Biochemist: The target is a DUF4031 domain-containing protein from Actinomycetota, possibly just one domain of it. What is its binding site like?

Structural biologist: It spans helix, strands and loops, and is rich in arginine and histidine, with some hydrophobic side chains among them.

Biochemist: The target's sequence is: MLLIDRPIFHRDGRRFAHLISDLSLDELHDGARRLGLDRSFHRDHYDIPEEYVGEVLAAGVHQVDPREIVHALRRAGLRASRLQR

The binder, a nanobody, starts as: EVQLVESGGGVVQPGGSLRLSCAASGSTFIFNAMYWYRQAAGIERELIATIYKDGKAVYVDSVKGRFTISRDNSENTMYLQMNSLRAEDTGLYYCAAFYYDDDDYDDYWGQGTLVTVSS

Structural biologist: Numbering runs sequentially along each chain, with no antibody scheme. Every structure and outcome here comes from comparing computed models, and none is measured. Each candidate is judged against the parent sequence, the best design so far.

Biochemist: Does the binder gain or lose affinity with Tyr35→Arg?

Structural biologist: It loses predicted affinity. Tyr35, in CDR1, lies against the target's Asp65 and Arg67 and hydrogen-bonds to both. The candidate cannot be placed reliably, so repulsion from Arg67 is only a possible explanation.

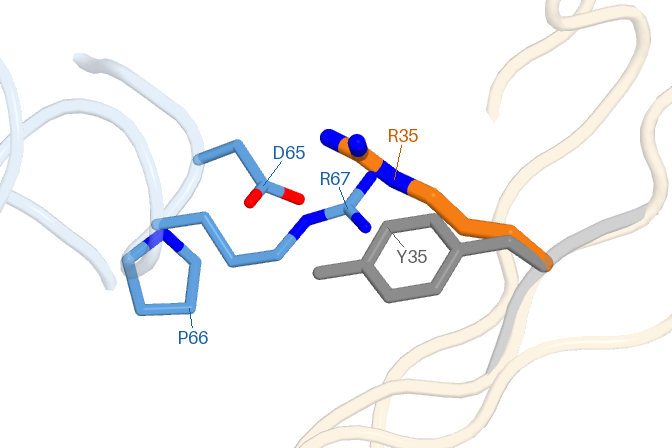
Tyr35→Arg laid onto the parent's pose by target Asp65, Pro66 and Arg67, with the old side chain gray, the new orange and target residues blue. The close-ups each come from a single predicted structure, whose polar contacts are dashed; the text goes by what most predictions agree on, which may be fewer bonds.

Biochemist: Does Lys56→Val favour binding or disfavour it?

Structural biologist: It favours it in the model, and joins the parent sequence. Both side chains at this CDR2 position rest against the target's Arg6. Valine probably helps by keeping that contact without putting one positive charge beside another.

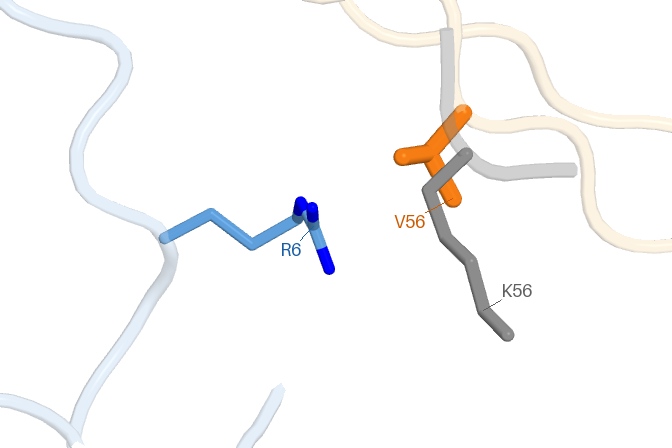
Lys56→Val with target Arg6.

Biochemist: Does the nanobody bind better with Tyr100→Trp?

Structural biologist: Yes, it is predicted to, and the mutation is carried forward. In CDR3, Tyr100 touches the target's Phe9, His18, Val70 and Arg79. Tryptophan gives up a hydrogen bond to Arg79 but also reaches Ile69, so its larger ring may fill this patch better. Binder Asp102 gains a salt bridge to target Arg11, and binder Asp103 a backbone hydrogen bond with Arg79, while binder Tyr35 loses its bond to target Arg67.

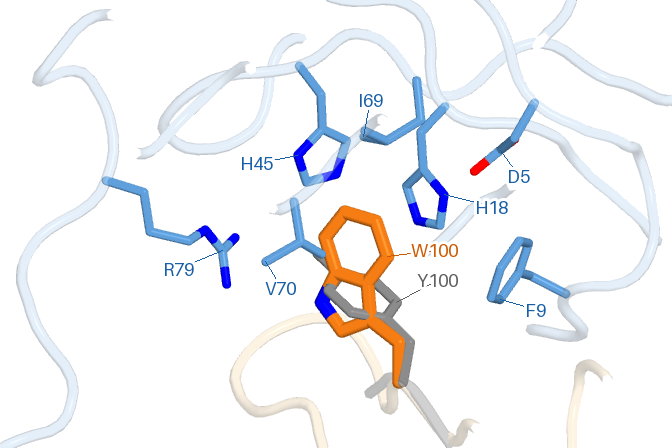
Tyr100→Trp with target Phe9, His18, Ile69, Val70 and Arg79.

Biochemist: Does the Phe98→Leu candidate bind more tightly than the parent sequence?

Structural biologist: No, modelled binding is weaker. Phe98, in CDR3, covers Pro66, Arg67 and Val70 on the target's helix. Leucine misses Val70, which suggests it is too small, and binder Tyr105 stops packing against target Arg82.

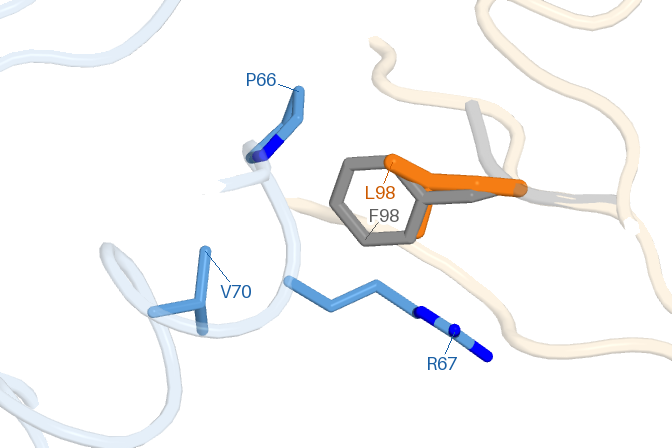
Phe98→Leu with target Pro66, Arg67 and Val70.

Biochemist: Would Tyr52→Glu make a stronger or weaker binder?

Structural biologist: Far weaker, by prediction. This CDR2 tyrosine sits against the target's Arg6, Ile8, Asp65 and Pro66, and hydrogen-bonds to Asp65. Glutamate lacks the ring and could repel that aspartate, although the model gives no trustworthy pose to check this against.

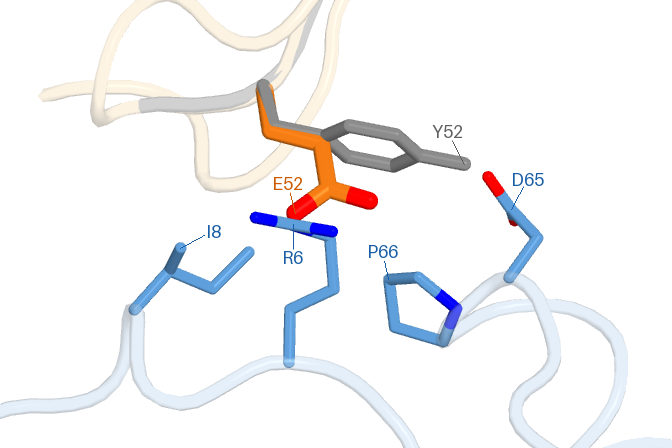
Tyr52→Glu laid onto the parent's pose, with target Arg6, Ile8, Asp65 and Pro66.

Biochemist: What does Tyr35→Arg do to the interaction in the current parent sequence?

Structural biologist: It is expected to weaken it greatly. The nanobody docks differently, with the arginine against the target's Ile8, and the tyrosine's contacts with target Asp65 and Arg67 are gone. Arginine thus fares badly in both backgrounds.

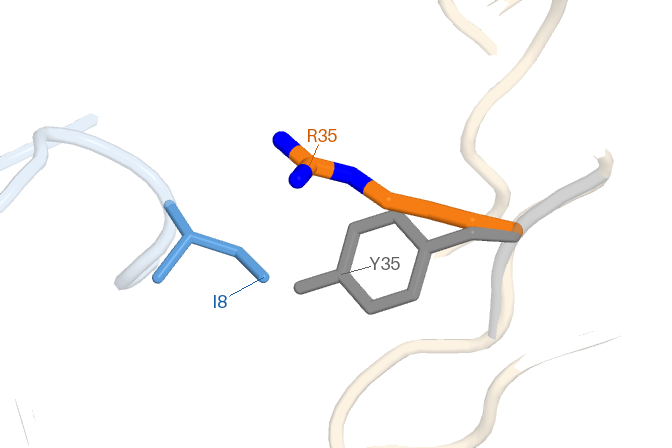
Tyr35→Arg with target Ile8, the parent laid onto the new pose.

Biochemist: Is affinity gained or lost with Asp107→Gly?

Structural biologist: Lost, the model predicts. Asp107, in CDR3, forms a salt bridge with the target's Arg67, whereas glycine makes no lasting contact. Binder Tyr35 regains its hydrogen bond to Arg67, but the CDR3 loop loses contacts with target Arg11 and Arg79. Glycine's flexibility may loosen that loop.

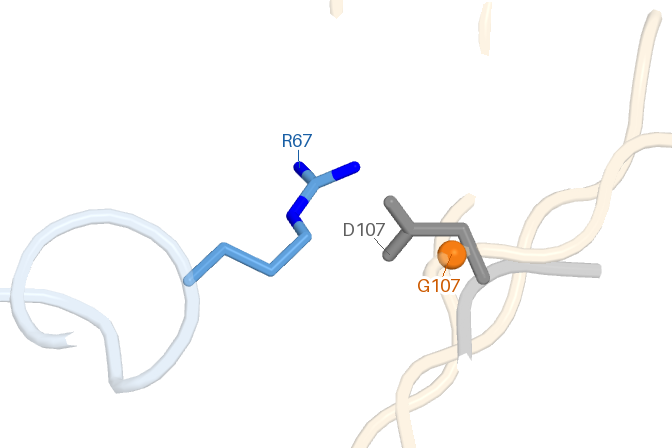
Asp107→Gly with target Arg67.

Biochemist: Is Phe98→Val favourable or unfavourable for binding?

Structural biologist: Strongly unfavourable, as computed. Valine keeps the target's Arg67 but reaches neither Pro66 nor Val70, and binder Tyr105 again loses its packing against target Arg82. Smaller than leucine, valine plausibly leaves more of the helix uncovered.

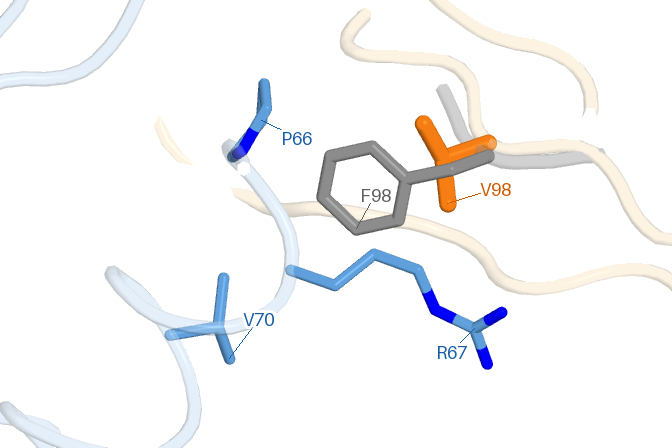
Phe98→Val with target Pro66, Arg67 and Val70.

Biochemist: Is binding better with Asp103→Ser?

Structural biologist: No, it is predicted to be about the same, so the parent sequence stays. This CDR3 aspartate has a salt bridge to the target's Arg43 and a backbone hydrogen bond with Arg79. Serine makes a backbone hydrogen bond with Arg43 instead, so the charge seems dispensable.

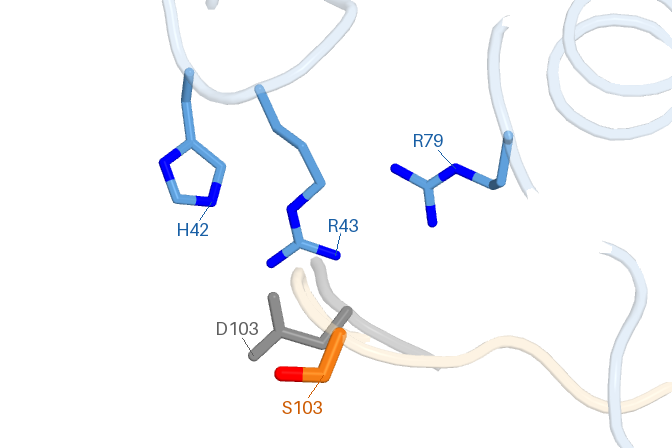
Asp103→Ser with target His42, Arg43 and Arg79.

Biochemist: Does Asp54→Gln tighten binding?

Structural biologist: No, predicted binding is weaker. Asp54, in CDR2, pairs with the target's Arg6 and touches Ile8. Glutamine hydrogen-bonds to the Ile8 backbone and reaches target His10, but that apparently doesn't repay the lost salt bridge. Binder Tyr105 also lets go of target Arg82.

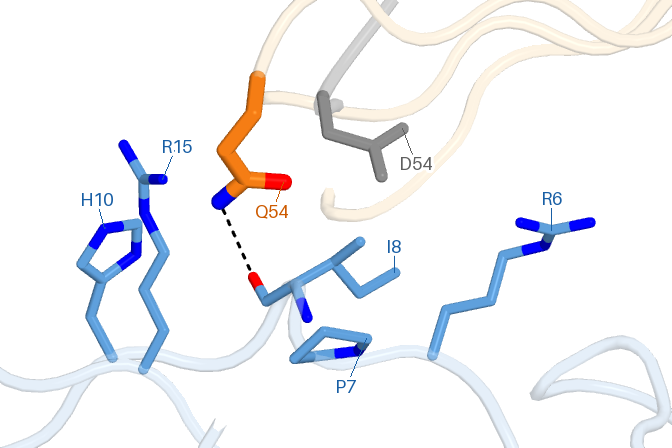
Asp54→Gln with target Arg6, Ile8 and His10.

Biochemist: Would you call the Ala97→Glu candidate stronger or weaker?

Structural biologist: Much weaker in the model. Neither residue, at the base of CDR3, holds a contact with the target, so the effect looks indirect. The pose shifts: binder Asp102 meets target His42, while the loop loses a backbone hydrogen bond with target Arg79 and packing against Arg82. Perhaps a larger, charged side chain disturbs the loop's footing.

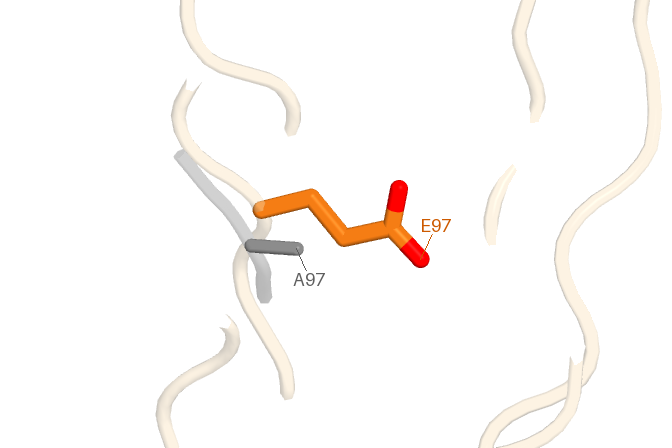
Ala97→Glu, with no target residue near enough to draw.

Biochemist: Could Tyr35→Ala change the strength of the interaction?

Structural biologist: It is expected to stay similar, and tyrosine is retained. Alanine loses the contacts with the target's Asp65 and Arg67, and the nanobody takes a different pose. The contacts don't explain the tie, and it doesn't show that the parent's pose can do without tyrosine.

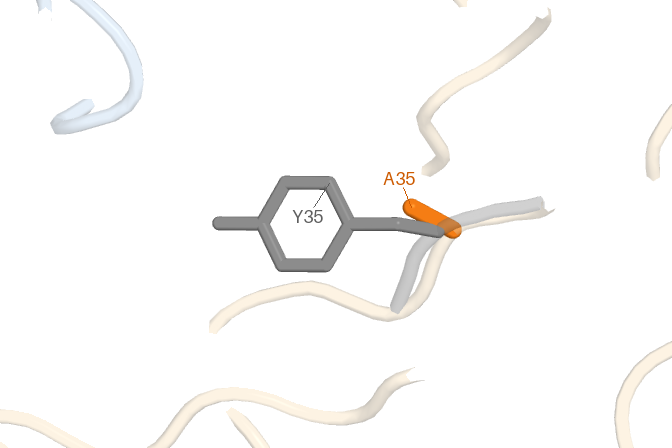
Tyr35→Ala, the parent laid onto the new pose, with no target residue near enough to draw.

Biochemist: Does Asp102→Glu gain or lose affinity?

Structural biologist: Neither, by prediction, so aspartate stays. Either acid at this CDR3 position forms a salt bridge with the target's Arg11 and sits near its like-charged Asp47. The extra methylene seems to leave that balance alone.

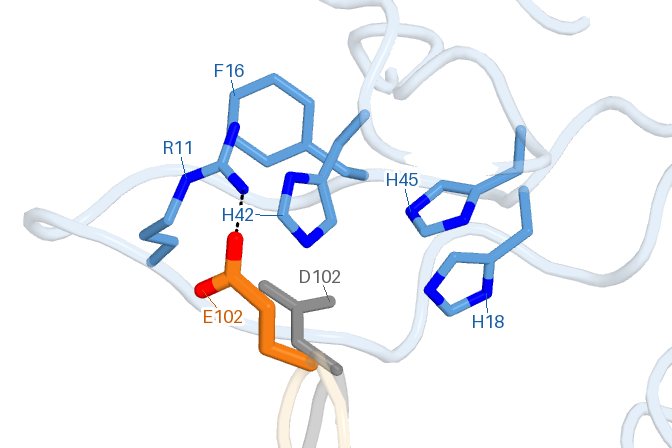
Asp102→Glu with target Arg11, Phe16, His18, His42 and His45.

Biochemist: Does Tyr35→Trp favour or disfavour binding?

Structural biologist: It heavily disfavours it in the model. Tryptophan still hydrogen-bonds to the target's Asp65 and touches Arg67, but no longer packs against Asp65, and binder Tyr105 loses its packing with target Arg82. The bulkier ring may fit poorly, though these modest changes hardly explain so large a drop.

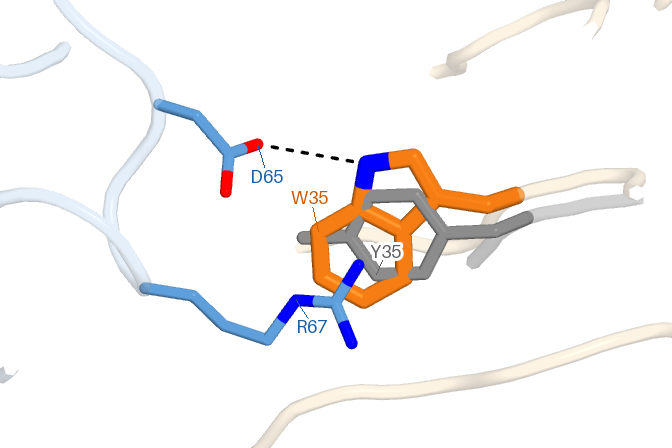
Tyr35→Trp with target Asp65 and Arg67.

Biochemist: Does the nanobody bind better with Phe98→Tyr?

Structural biologist: No, it is predicted to bind far worse. The ring keeps the target's Pro66 and Arg67 but trades Val70 for Phe9. CDR3 also loses a backbone hydrogen bond with target Arg79 and packing against Arg82. The added hydroxyl may be hard to accommodate in this largely nonpolar spot.

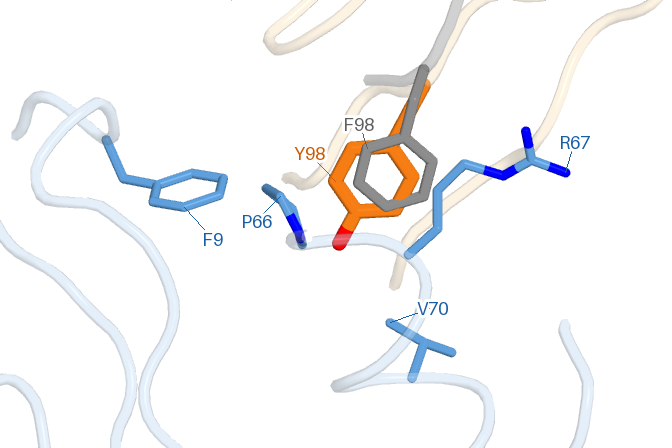
Phe98→Tyr with target Phe9, Pro66, Arg67 and Val70.

Biochemist: Does the Tyr35→Asn candidate hold the target more tightly?

Structural biologist: No, computed binding is much weaker, and no dependable pose emerges. Asparagine may be unable to replace tyrosine against the target's Asp65 and Arg67, but size alone cannot be the reason, given the result with alanine.

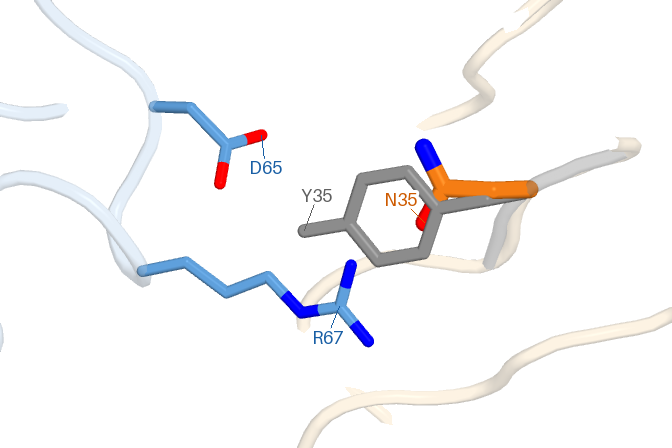
Tyr35→Asn laid onto the parent's pose, with target Asp65 and Arg67.

Biochemist: Would Lys53→Asn give a stronger or weaker binder?

Structural biologist: Stronger, as modelled, and it enters the parent sequence. Lys53, in CDR2, touches and hydrogen-bonds to the target's His10. Asparagine instead lies against target Ile8 and bonds to its backbone, as binder Asn32 now does too. Those bonds, and perhaps shedding a positive charge, seem to outweigh the packing that CDR3 loses with target Arg79 and Arg82.

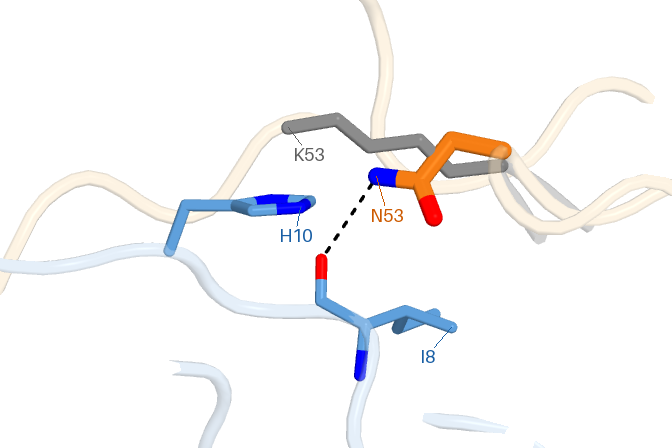
Lys53→Asn with target Ile8 and His10.

Biochemist: Could Asn32→Asp alter the interaction?

Structural biologist: Yes, it is predicted to weaken it. This CDR1 position keeps the target's Phe9 but loses Ile8, including the backbone hydrogen bond, plausibly because aspartate lacks the amide donor. Despite new packing elsewhere, CDR3 also loses polar contacts with target Arg11, His42 and Arg43.

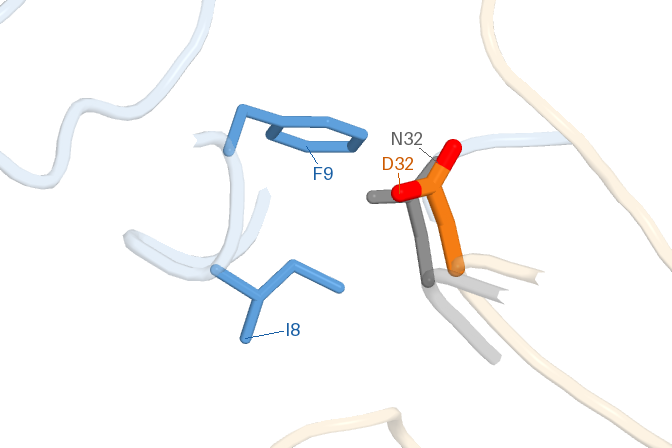
Asn32→Asp with target Ile8 and Phe9.

Biochemist: Does affinity rise or fall with Asp54→Phe?

Structural biologist: Predicted affinity falls sharply. Phenylalanine touches the target's Ile8 and Arg15 but cannot form the salt bridge with Arg6. Binder Val56 also leaves Arg6, and binder Asn32 loses its bond to Ile8. As with glutamine, added packing appears a poor substitute for the charge pair.

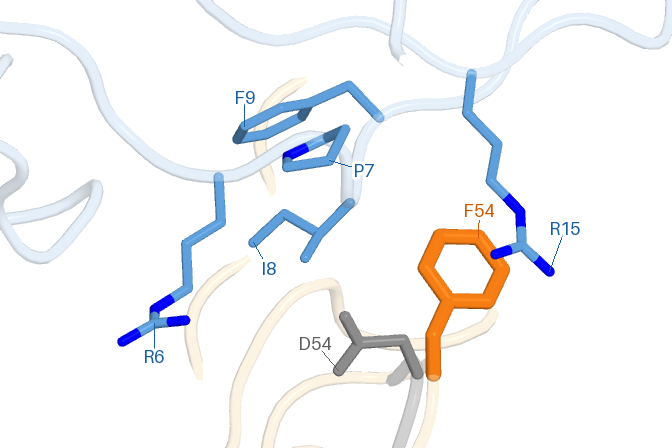
Asp54→Phe with target Arg6, Ile8 and Arg15.

Biochemist: Which candidate ranks best overall?

Structural biologist: Lys56→Val + Tyr100→Trp + Lys53→Asn. It is predicted to bind far better than the start, with moderate confidence in its interface. Its sequence is: EVQLVESGGGVVQPGGSLRLSCAASGSTFIFNAMYWYRQAAGIERELIATIYNDGVAVYVDSVKGRFTISRDNSENTMYLQMNSLRAEDTGLYYCAAFYWDDDDYDDYWGQGTLVTVSS

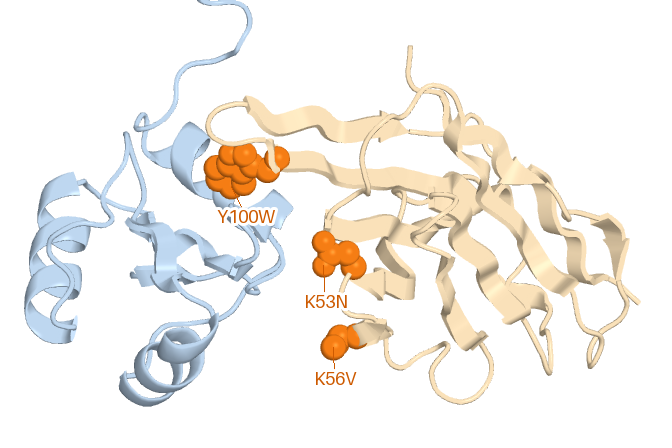
The final complex, target pale blue and binder pale orange, with side chains that differ from the start as orange spheres.

Biochemist: What does this target want from a binder?

Structural biologist: The predictions favour an aromatic centre: binder Trp100 against target Phe9, His18, Ile69 and Val70, binder Phe98 on the helix, and binder Tyr35 and Tyr52 hydrogen-bonding to target Asp65.

Around it they favour acids facing arginines, especially binder Asp54 and Asp107 with target Arg6 and Arg67 respectively. Neutral residues suit other spots, with binder Asn32 and Asn53 along the target's Ile8 backbone and binder Val56 beside Arg6. Binder position 102 accepts either acid, and 103 tolerates serine.

On the binder, they argue against lysine at 53 or 56, shrinking or hydroxylating Phe98, acids at 32, 52 or 97, and arginine, tryptophan or asparagine at 35. Even on this arginine-rich surface, negative charge appears to help only where it meets a suitable partner.